A nanobody against a bacterial response regulator

A glutamate near the end of the target's last helix marks this site, placing a negative charge beside a small hydrophobic patch. The target is a bacterial response regulator, and the binder is a nanobody. All structures and binding outcomes here come from prediction, and none has been measured.

Target sequence: MTEPIKILIVDDEEDFCFFVHKNLTNTGKFEVYVATNGKYGLELAQTKKPDMILLDLIMPDMSGDEVAQALKNNSETENIPITFLTALVTREDSSDGVMKKIGEKYFIAKPVRTLELVGAIVERLEGC

Starting nanobody: QVQLQESGGGLVQAGGSLRLSCAASGNTFRLKSMGWYRQAPGKEREFVAGINIIGSTDYADSVKGRFTISRDNAKNTVYLQMNSLKPEDTAVYYCAVRSRSRERPSELTDYWGQGTQVTVSS

Structure prediction before any mutation:
Amino acid sequence: MTEPIKILIVDDEEDFCFFVHKNLTNTGKFEVYVATNGKYGLELAQTKKPDMILLDLIMPDMSGDEVAQALKNNSETENIPITFLTALVTREDSSDGVMKKIGEKYFIAKPVRTLELVGAIVERLEGC
Amino acid sequence: QVQLQESGGGLVQAGGSLRLSCAASGNTFRLKSMGWYRQAPGKEREFVAGINIIGSTDYADSVKGRFTISRDNAKNTVYLQMNSLKPEDTAVYYCAVRSRSRERPSELTDYWGQGTQVTVSS
Repeated sequence: MTEPIKILIVDDEEDFCFFVHKNLTNTGKFEVYVATNGKYGLELAQTKKPDMILLDLIMPDMSGDEVAQALKNNSETENIPITFLTALVTREDSSDGVMKKIGEKYFIAKPVRTLELVGAIVERLEGC
Repeated sequence: QVQLQESGGGLVQAGGSLRLSCAASGNTFRLKSMGWYRQAPGKEREFVAGINIIGSTDYADSVKGRFTISRDNAKNTVYLQMNSLKPEDTAVYYCAVRSRSRERPSELTDYWGQGTQVTVSS
């Protein structure tokens, strides 16, 4: 059987984390870990070695940018792909895919439907 | 760096079956979307079948219902089961790591095998 894809979500919105965890797990293709703050997110990234991190930009205490920088500065986590999943960006044109690259960073606007999120996860991992 | 080695090609009568294998080196195989492509003499290489990292498959219209792609991540291997073969299926078959873009499934990547010849006699 195919080994599940390990996803870490770091986002302080507990209801959002619950929905993402439930919906991705229900596909049978993902193993999902949740951190509701940046420090715990860094800990789980190191201990669980996820295949990819979904990361919100706006969080209390430690912003998503600070989490991303810490991940890149740690040799055990520096190669884990990160996609920001945030309300701070908007969709401009619904005819395109949901994931945008701005500079060297990848973004998905909230809200996002489960099928779109799965597609974006696969696309991000295929590009690594 | 990923290296790919195809096997399983050969000569077969129309209506017959063959199973192609593609062995990959590297411990990141499970995170690679894989494809089979083919090229007949004097023609452009064309997409045959693909399988992504979550096991979803897609096929060229010309092979739907006859060919089945699968993968075994424990063996770092992708397979192409080819049934009901026709002379038009005669080509060199290549395994490749698939393009990042799903818009254009025919795109080649940096990682190809050397190919295996399939010849279907009428």

Numbering runs sequentially along each chain, with no antibody scheme. Initially, the binder's CDR1 meets target E3, D51 and E126, the glutamate in question, while CDR2 lies against target I5, K29, V122 and L125. Mutations are always in the binder, and each step is built on and compared with the reference, the best design so far.

Step 1 is L31Y/R100H/R102Y. L31 in CDR1 rests against target D51; in CDR3, R100 grazes target E126 and G127, and R102 has no stable contact. Computed binding goes down. The variant has no reliable pose, so the bulkier ring at 31 cannot be separated from the loss of two positive charges.

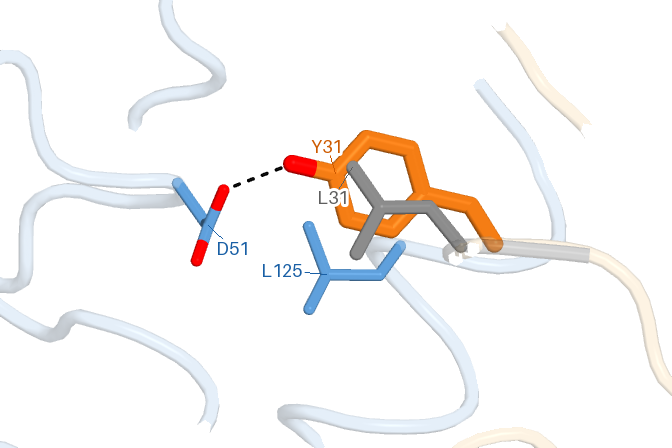
L31Y near target D51 and L125, with the old side chain gray, the new one orange and target residues blue. In every panel, a dashed line is a polar contact in that particular model; the text counts only contacts that most of the models share.

Step 2 makes N52K/R100T, where N52 in CDR2 brushes target V122 and E126, and R100 brushes E126 and G127. Computed binding drops, and the complex is not placed with confidence. A lysine in CDR2 may be no substitute for an arginine in CDR3, though either mutation could be responsible.

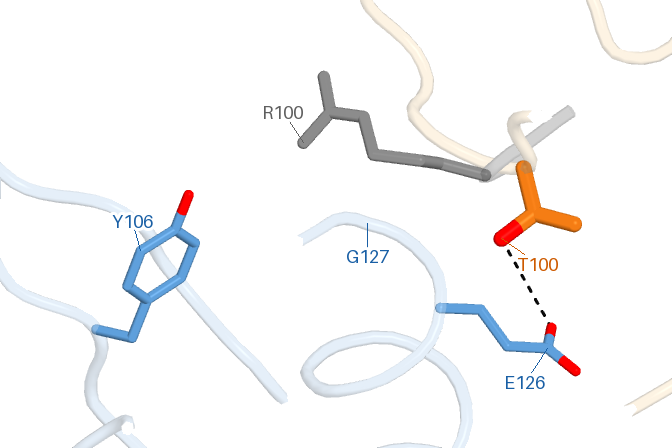
R100T with target Y106, E126 and G127.

Step 3 tries L31T alone, changing the leucine that leans on target D51. The result is lower computed binding, with no dependable pose. Threonine is shorter and more polar, and probably fills the leucine's space poorly.

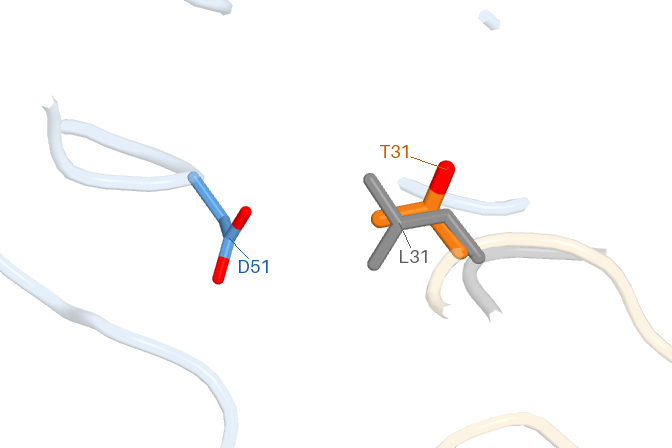
L31T beside target D51.

Step 4 combines R30Y/N52V/I53F. R30 in CDR1 forms salt bridges with target E3 and D51, N52 skims V122 and E126, and I53 in CDR2 sits on target I5, V122 and L125. Computed binding falls sharply, leaving the pose uncertain. Lost charge pairing and an oversized ring on the hydrophobic patch are both plausible causes.

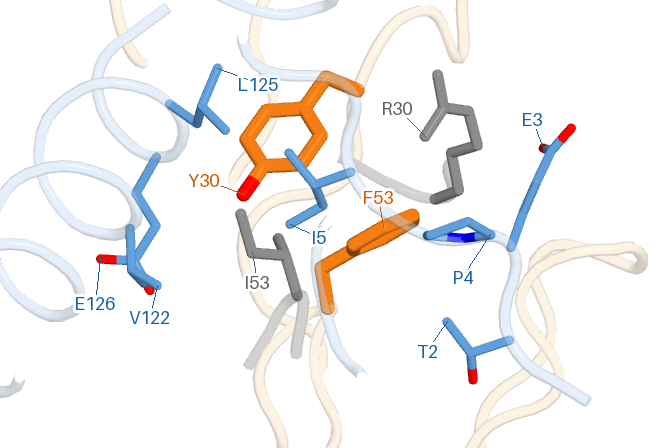
I53F and R30Y, overlaid on the earlier pose, with target T2, E3, P4, I5, V122, L125 and E126.

Step 5, R102Q/D110L, alters two CDR3 residues that have no persistent target contact. Computed binding goes up, and this becomes the reference. Neither new residue engages the target, but binder T28 gains a hydrogen bond to the target's C128 backbone, L31 bonds backbone to backbone with target G127, and I53 reaches target E126. Removing two charges may let the loops settle differently, an indirect effect that cannot be assigned to either mutation.

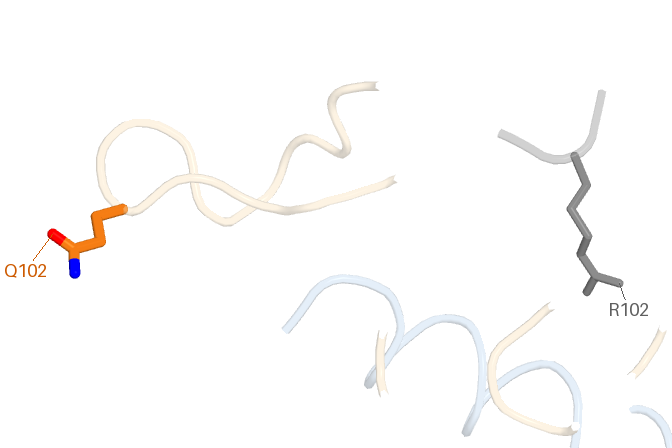
R102Q, with the old binder laid onto the new pose and no target residue close enough to draw.

Step 6 introduces L31Q/K32V/I53M. L31 has its backbone bond to target G127, K32 in CDR1 bonds to the C128 backbone, and I53 covers I5, V122, L125 and E126. Computed binding goes down steeply, and no clear pose emerges. Three contacting residues change together, so the damage could lie in either loop.

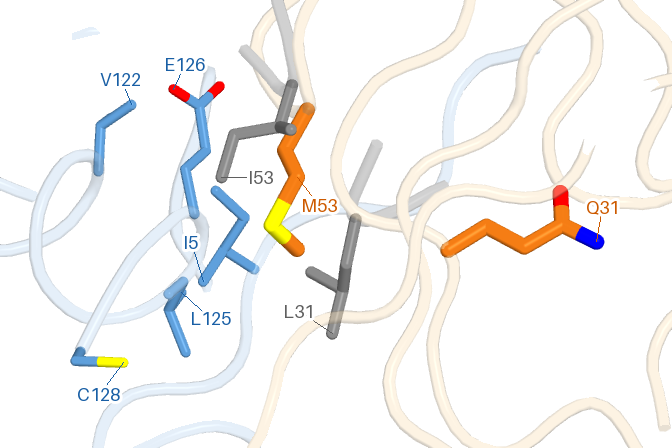
I53M and L31Q with target I5, V122, L125, E126 and C128.

Step 7 returns to L31T, now that the leucine's backbone bonds to target G127. The fall in computed binding is large, and the pose is unresolved. Threonine has the same backbone groups, so leucine's side chain probably matters through packing or by shaping CDR1.

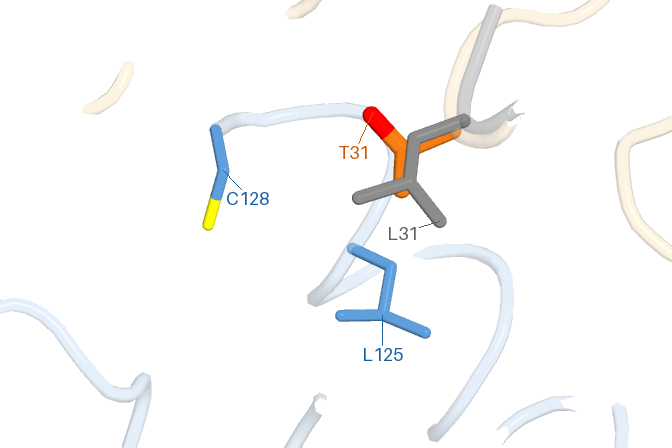
L31T with target L125 and C128.

Step 8 is I54Q in CDR2. The isoleucine nestles against target I5, K29 and V122, and its backbone hydrogen-bonds to K29. Computed binding drops far below the reference. Without a trustworthy pose the reason is inferred: a polar amide is a poor match for this largely nonpolar surface.

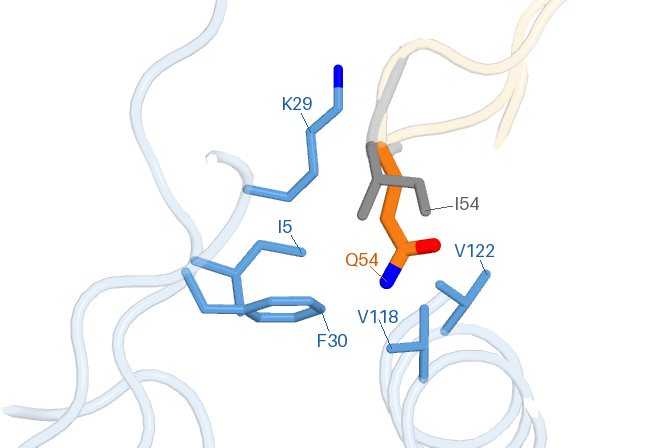
I54Q, overlaid on the earlier pose, with target I5, K29, F30, V118 and V122.

Step 9, T28M, replaces the CDR1 threonine that bonds to the target's C128 backbone. Computed binding holds about level, and the reference stays. Methionine only grazes C128, which suggests that the hydrogen bond contributes little.

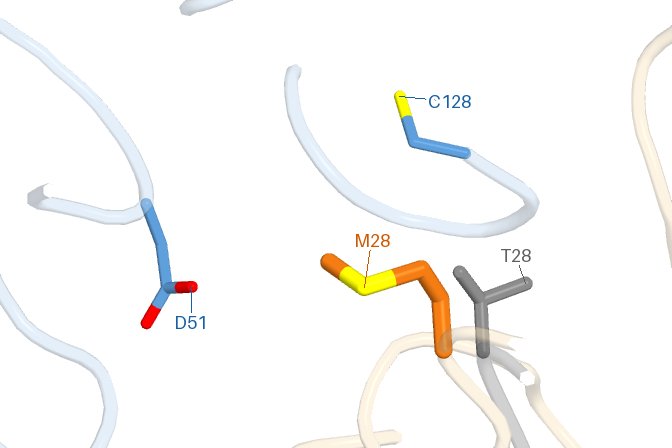
T28M with target D51 and C128.

Step 10 tests R100H alone. In this reference, R100 hydrogen-bonds to the backbones of target E123 and E126, pairs backbone to backbone with G127, and lies against G127 and C128. Computed binding goes down heavily, with no settled pose. A helix end exposes carbonyl oxygens that suit a long, positive side chain, and the shorter, mostly neutral histidine probably cannot serve them.

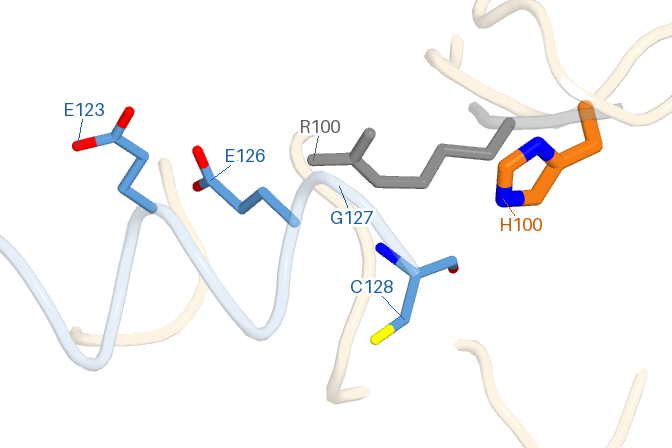
R100H with target E123, E126, G127 and C128.

Step 11 pairs N52D/Q102R. N52 lightly touches target V122, while Q102 has no lasting contact. A large loss of computed binding follows, and the binder's placement is uncertain. Aspartate may be repelled by target E126, but the partial reversal of step 5 could also matter.

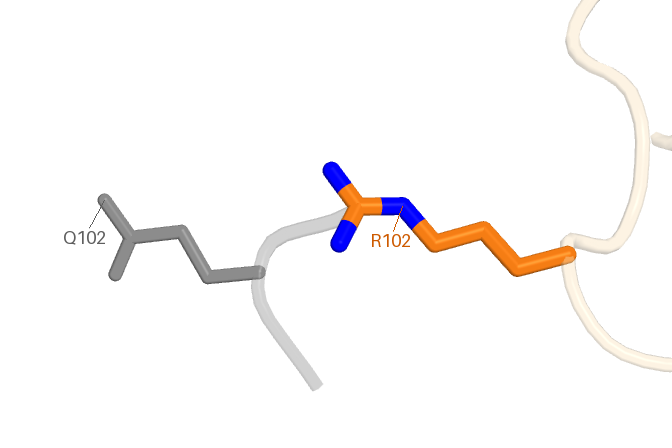
Q102R, overlaid on the earlier pose, with no target residue near enough to draw.

Step 12 makes T28N, again changing the threonine bonded to target C128. Computed binding is essentially unchanged, and the mutation is not kept. N28 has no stable contact, the L31 bond to target G127 disappears, and I53 leaves E126. R100 trades its hydrogen bond to the E126 backbone for one from its own backbone, and settles against E123 and E126. These contacts seem able to rearrange at little cost.

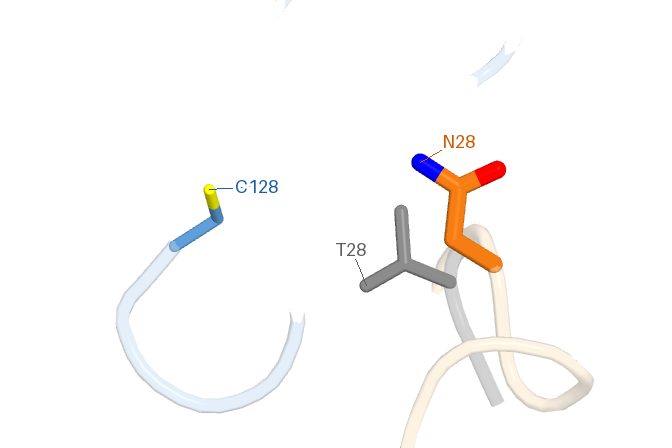
T28N beside target C128.

Step 13 applies R30Y/N52E/I54L. R30 is salt-bridged to target D51, N52 brushes V122, and I54 contacts I5, K29 and V122. Computed binding sinks markedly, and no pose is convincing. The missing salt bridge, an added acid near target E126 and altered branching at 54 could each contribute.

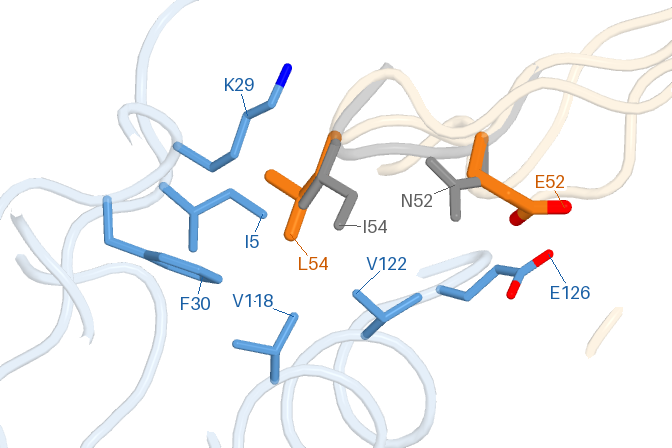
I54L and N52E, overlaid on the earlier pose, with target I5, K29, F30, V118, V122 and E126.

Step 14 is S33R, at a CDR1 serine that touches and hydrogen-bonds to target E126. Computed binding rises, making this the new reference. R33 itself only skims E126, but I53 gains a backbone hydrogen bond to it, and R100 shifts a bond from the E126 backbone to that of G127. The T28 and L31 hydrogen bonds are lost. Charge attraction to the glutamate is a likely benefit, even without a salt bridge.

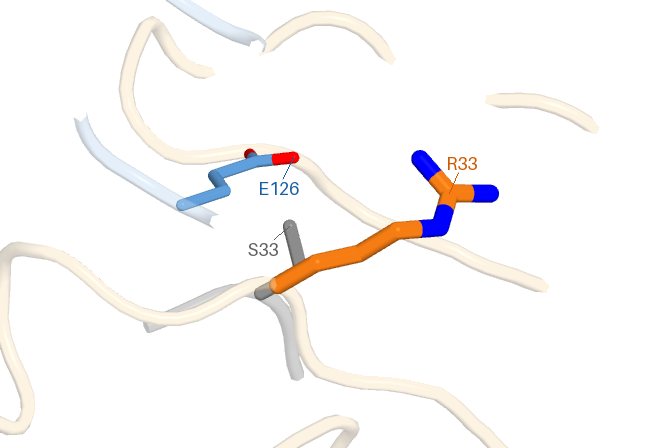
S33R beside target E126.

Step 15 brings T28S/M34V/S99A, two mutations in CDR1 and one in CDR3, none at a residue in regular contact with the target. Computed binding goes up, and all three join the reference. The new residues make no regular contact either, so the interface does not explain the gain.

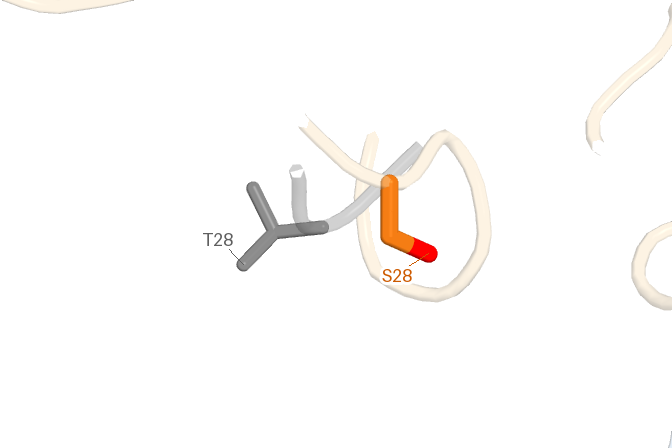
T28S, with no target residue within drawing range.

Step 16 tries N52D/Q102R/L110D. N52 grazes target V122 and E126, while Q102 and L110 have no steady partner. Computed binding declines. D52 sits close to the like charge of E126, which suggests repulsion, although undoing step 5 may share the blame even with R102 and D110 off the interface.

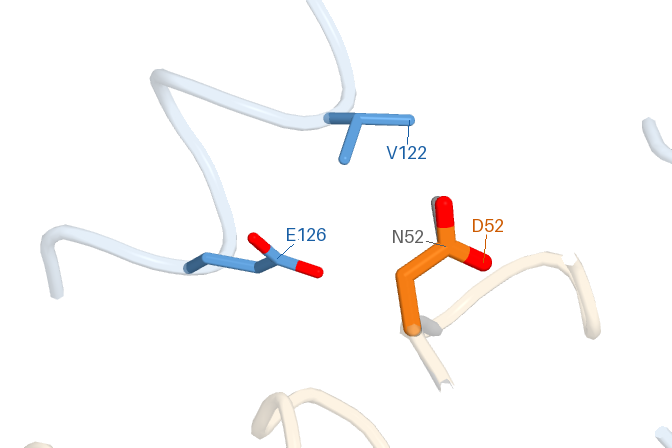
N52D with target V122 and E126.

Step 17, R33S, replaces the arginine that just reaches target E126. Computed binding goes down by a wide margin. Serine recovers its hydrogen bond to E126, but the I53 backbone loses its own. Together with step 14, this suggests that the positive charge and the backbone bond are worth more than the serine's direct contact.

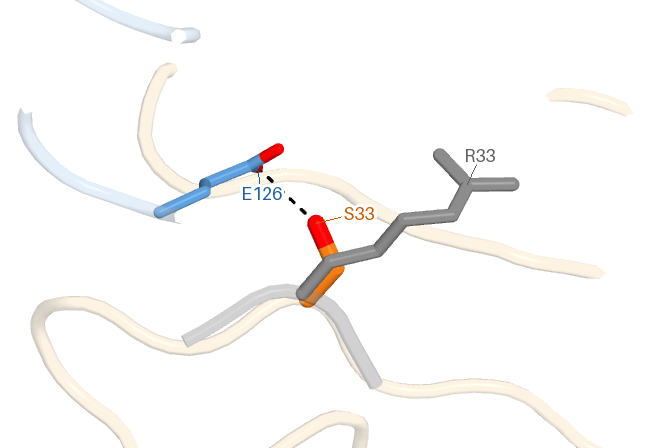
R33S beside target E126.

Step 18 is L31S/I53L/L108I. L31 rests on target D51; I53 covers I5, V122, L125 and E126 and bonds to E126; L108 in CDR3 brushes E126 and G127. Computed binding falls a long way, without a reliable pose. Serine fits the earlier losses with a small polar residue at 31, but the two changes in branching are not tested separately.

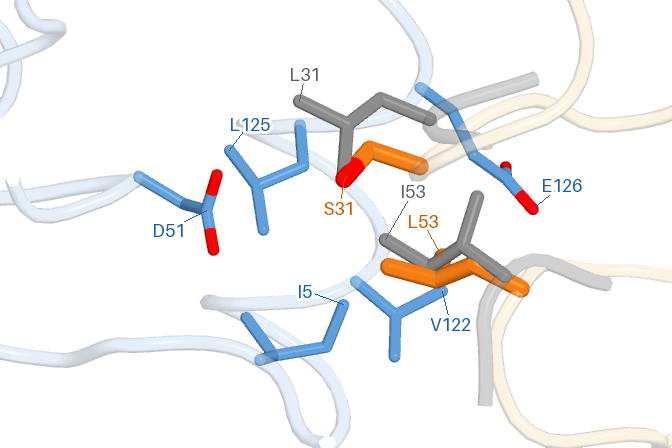
I53L and L31S with target I5, D51, V122, L125 and E126.

The best design is the reference from step 15, carrying T28S/S33R/M34V/S99A/R102Q/D110L. Its computed binding is far above the start, and its interface is confidently predicted.

Final nanobody: QVQLQESGGGLVQAGGSLRLSCAASGNSFRLKRVGWYRQAPGKEREFVAGINIIGSTDYADSVKGRFTISRDNAKNTVYLQMNSLKPEDTAVYYCAVRARSQERPSELTLYWGQGTQVTVSS

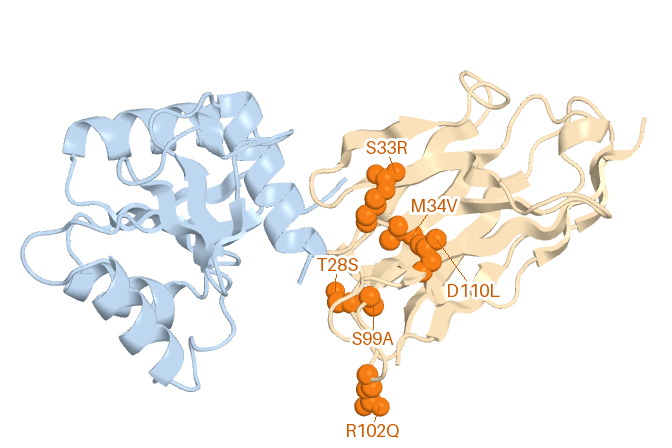
The final complex, with the target pale blue, the binder pale orange and side chains that differ from the start as orange spheres.

The predictions favor a hydrophobic CDR2 tip with positive charges around it. Binder I53 covers target I5, V122, L125 and E126, and I54 covers K29, F30 and V122, while their backbones bond to E126 and K29 respectively. Binder R30 and L31 meet target D51, R100 bonds to the G127 backbone, and framework R71 contacts target M1 and T2. Single mutations support leucine at 31, isoleucine at 54 and arginine at 33 and 100; the case for R30 and I53 rests on contacts and combined mutations. Position 28 is tolerant, and Q102/L110 and S28/V34/A99 are best kept as groups.

For predicted binding, avoid polar replacements at 31 or 54, the loss of the arginines at the helix end and, less certainly, an acid at 52 beside target E126.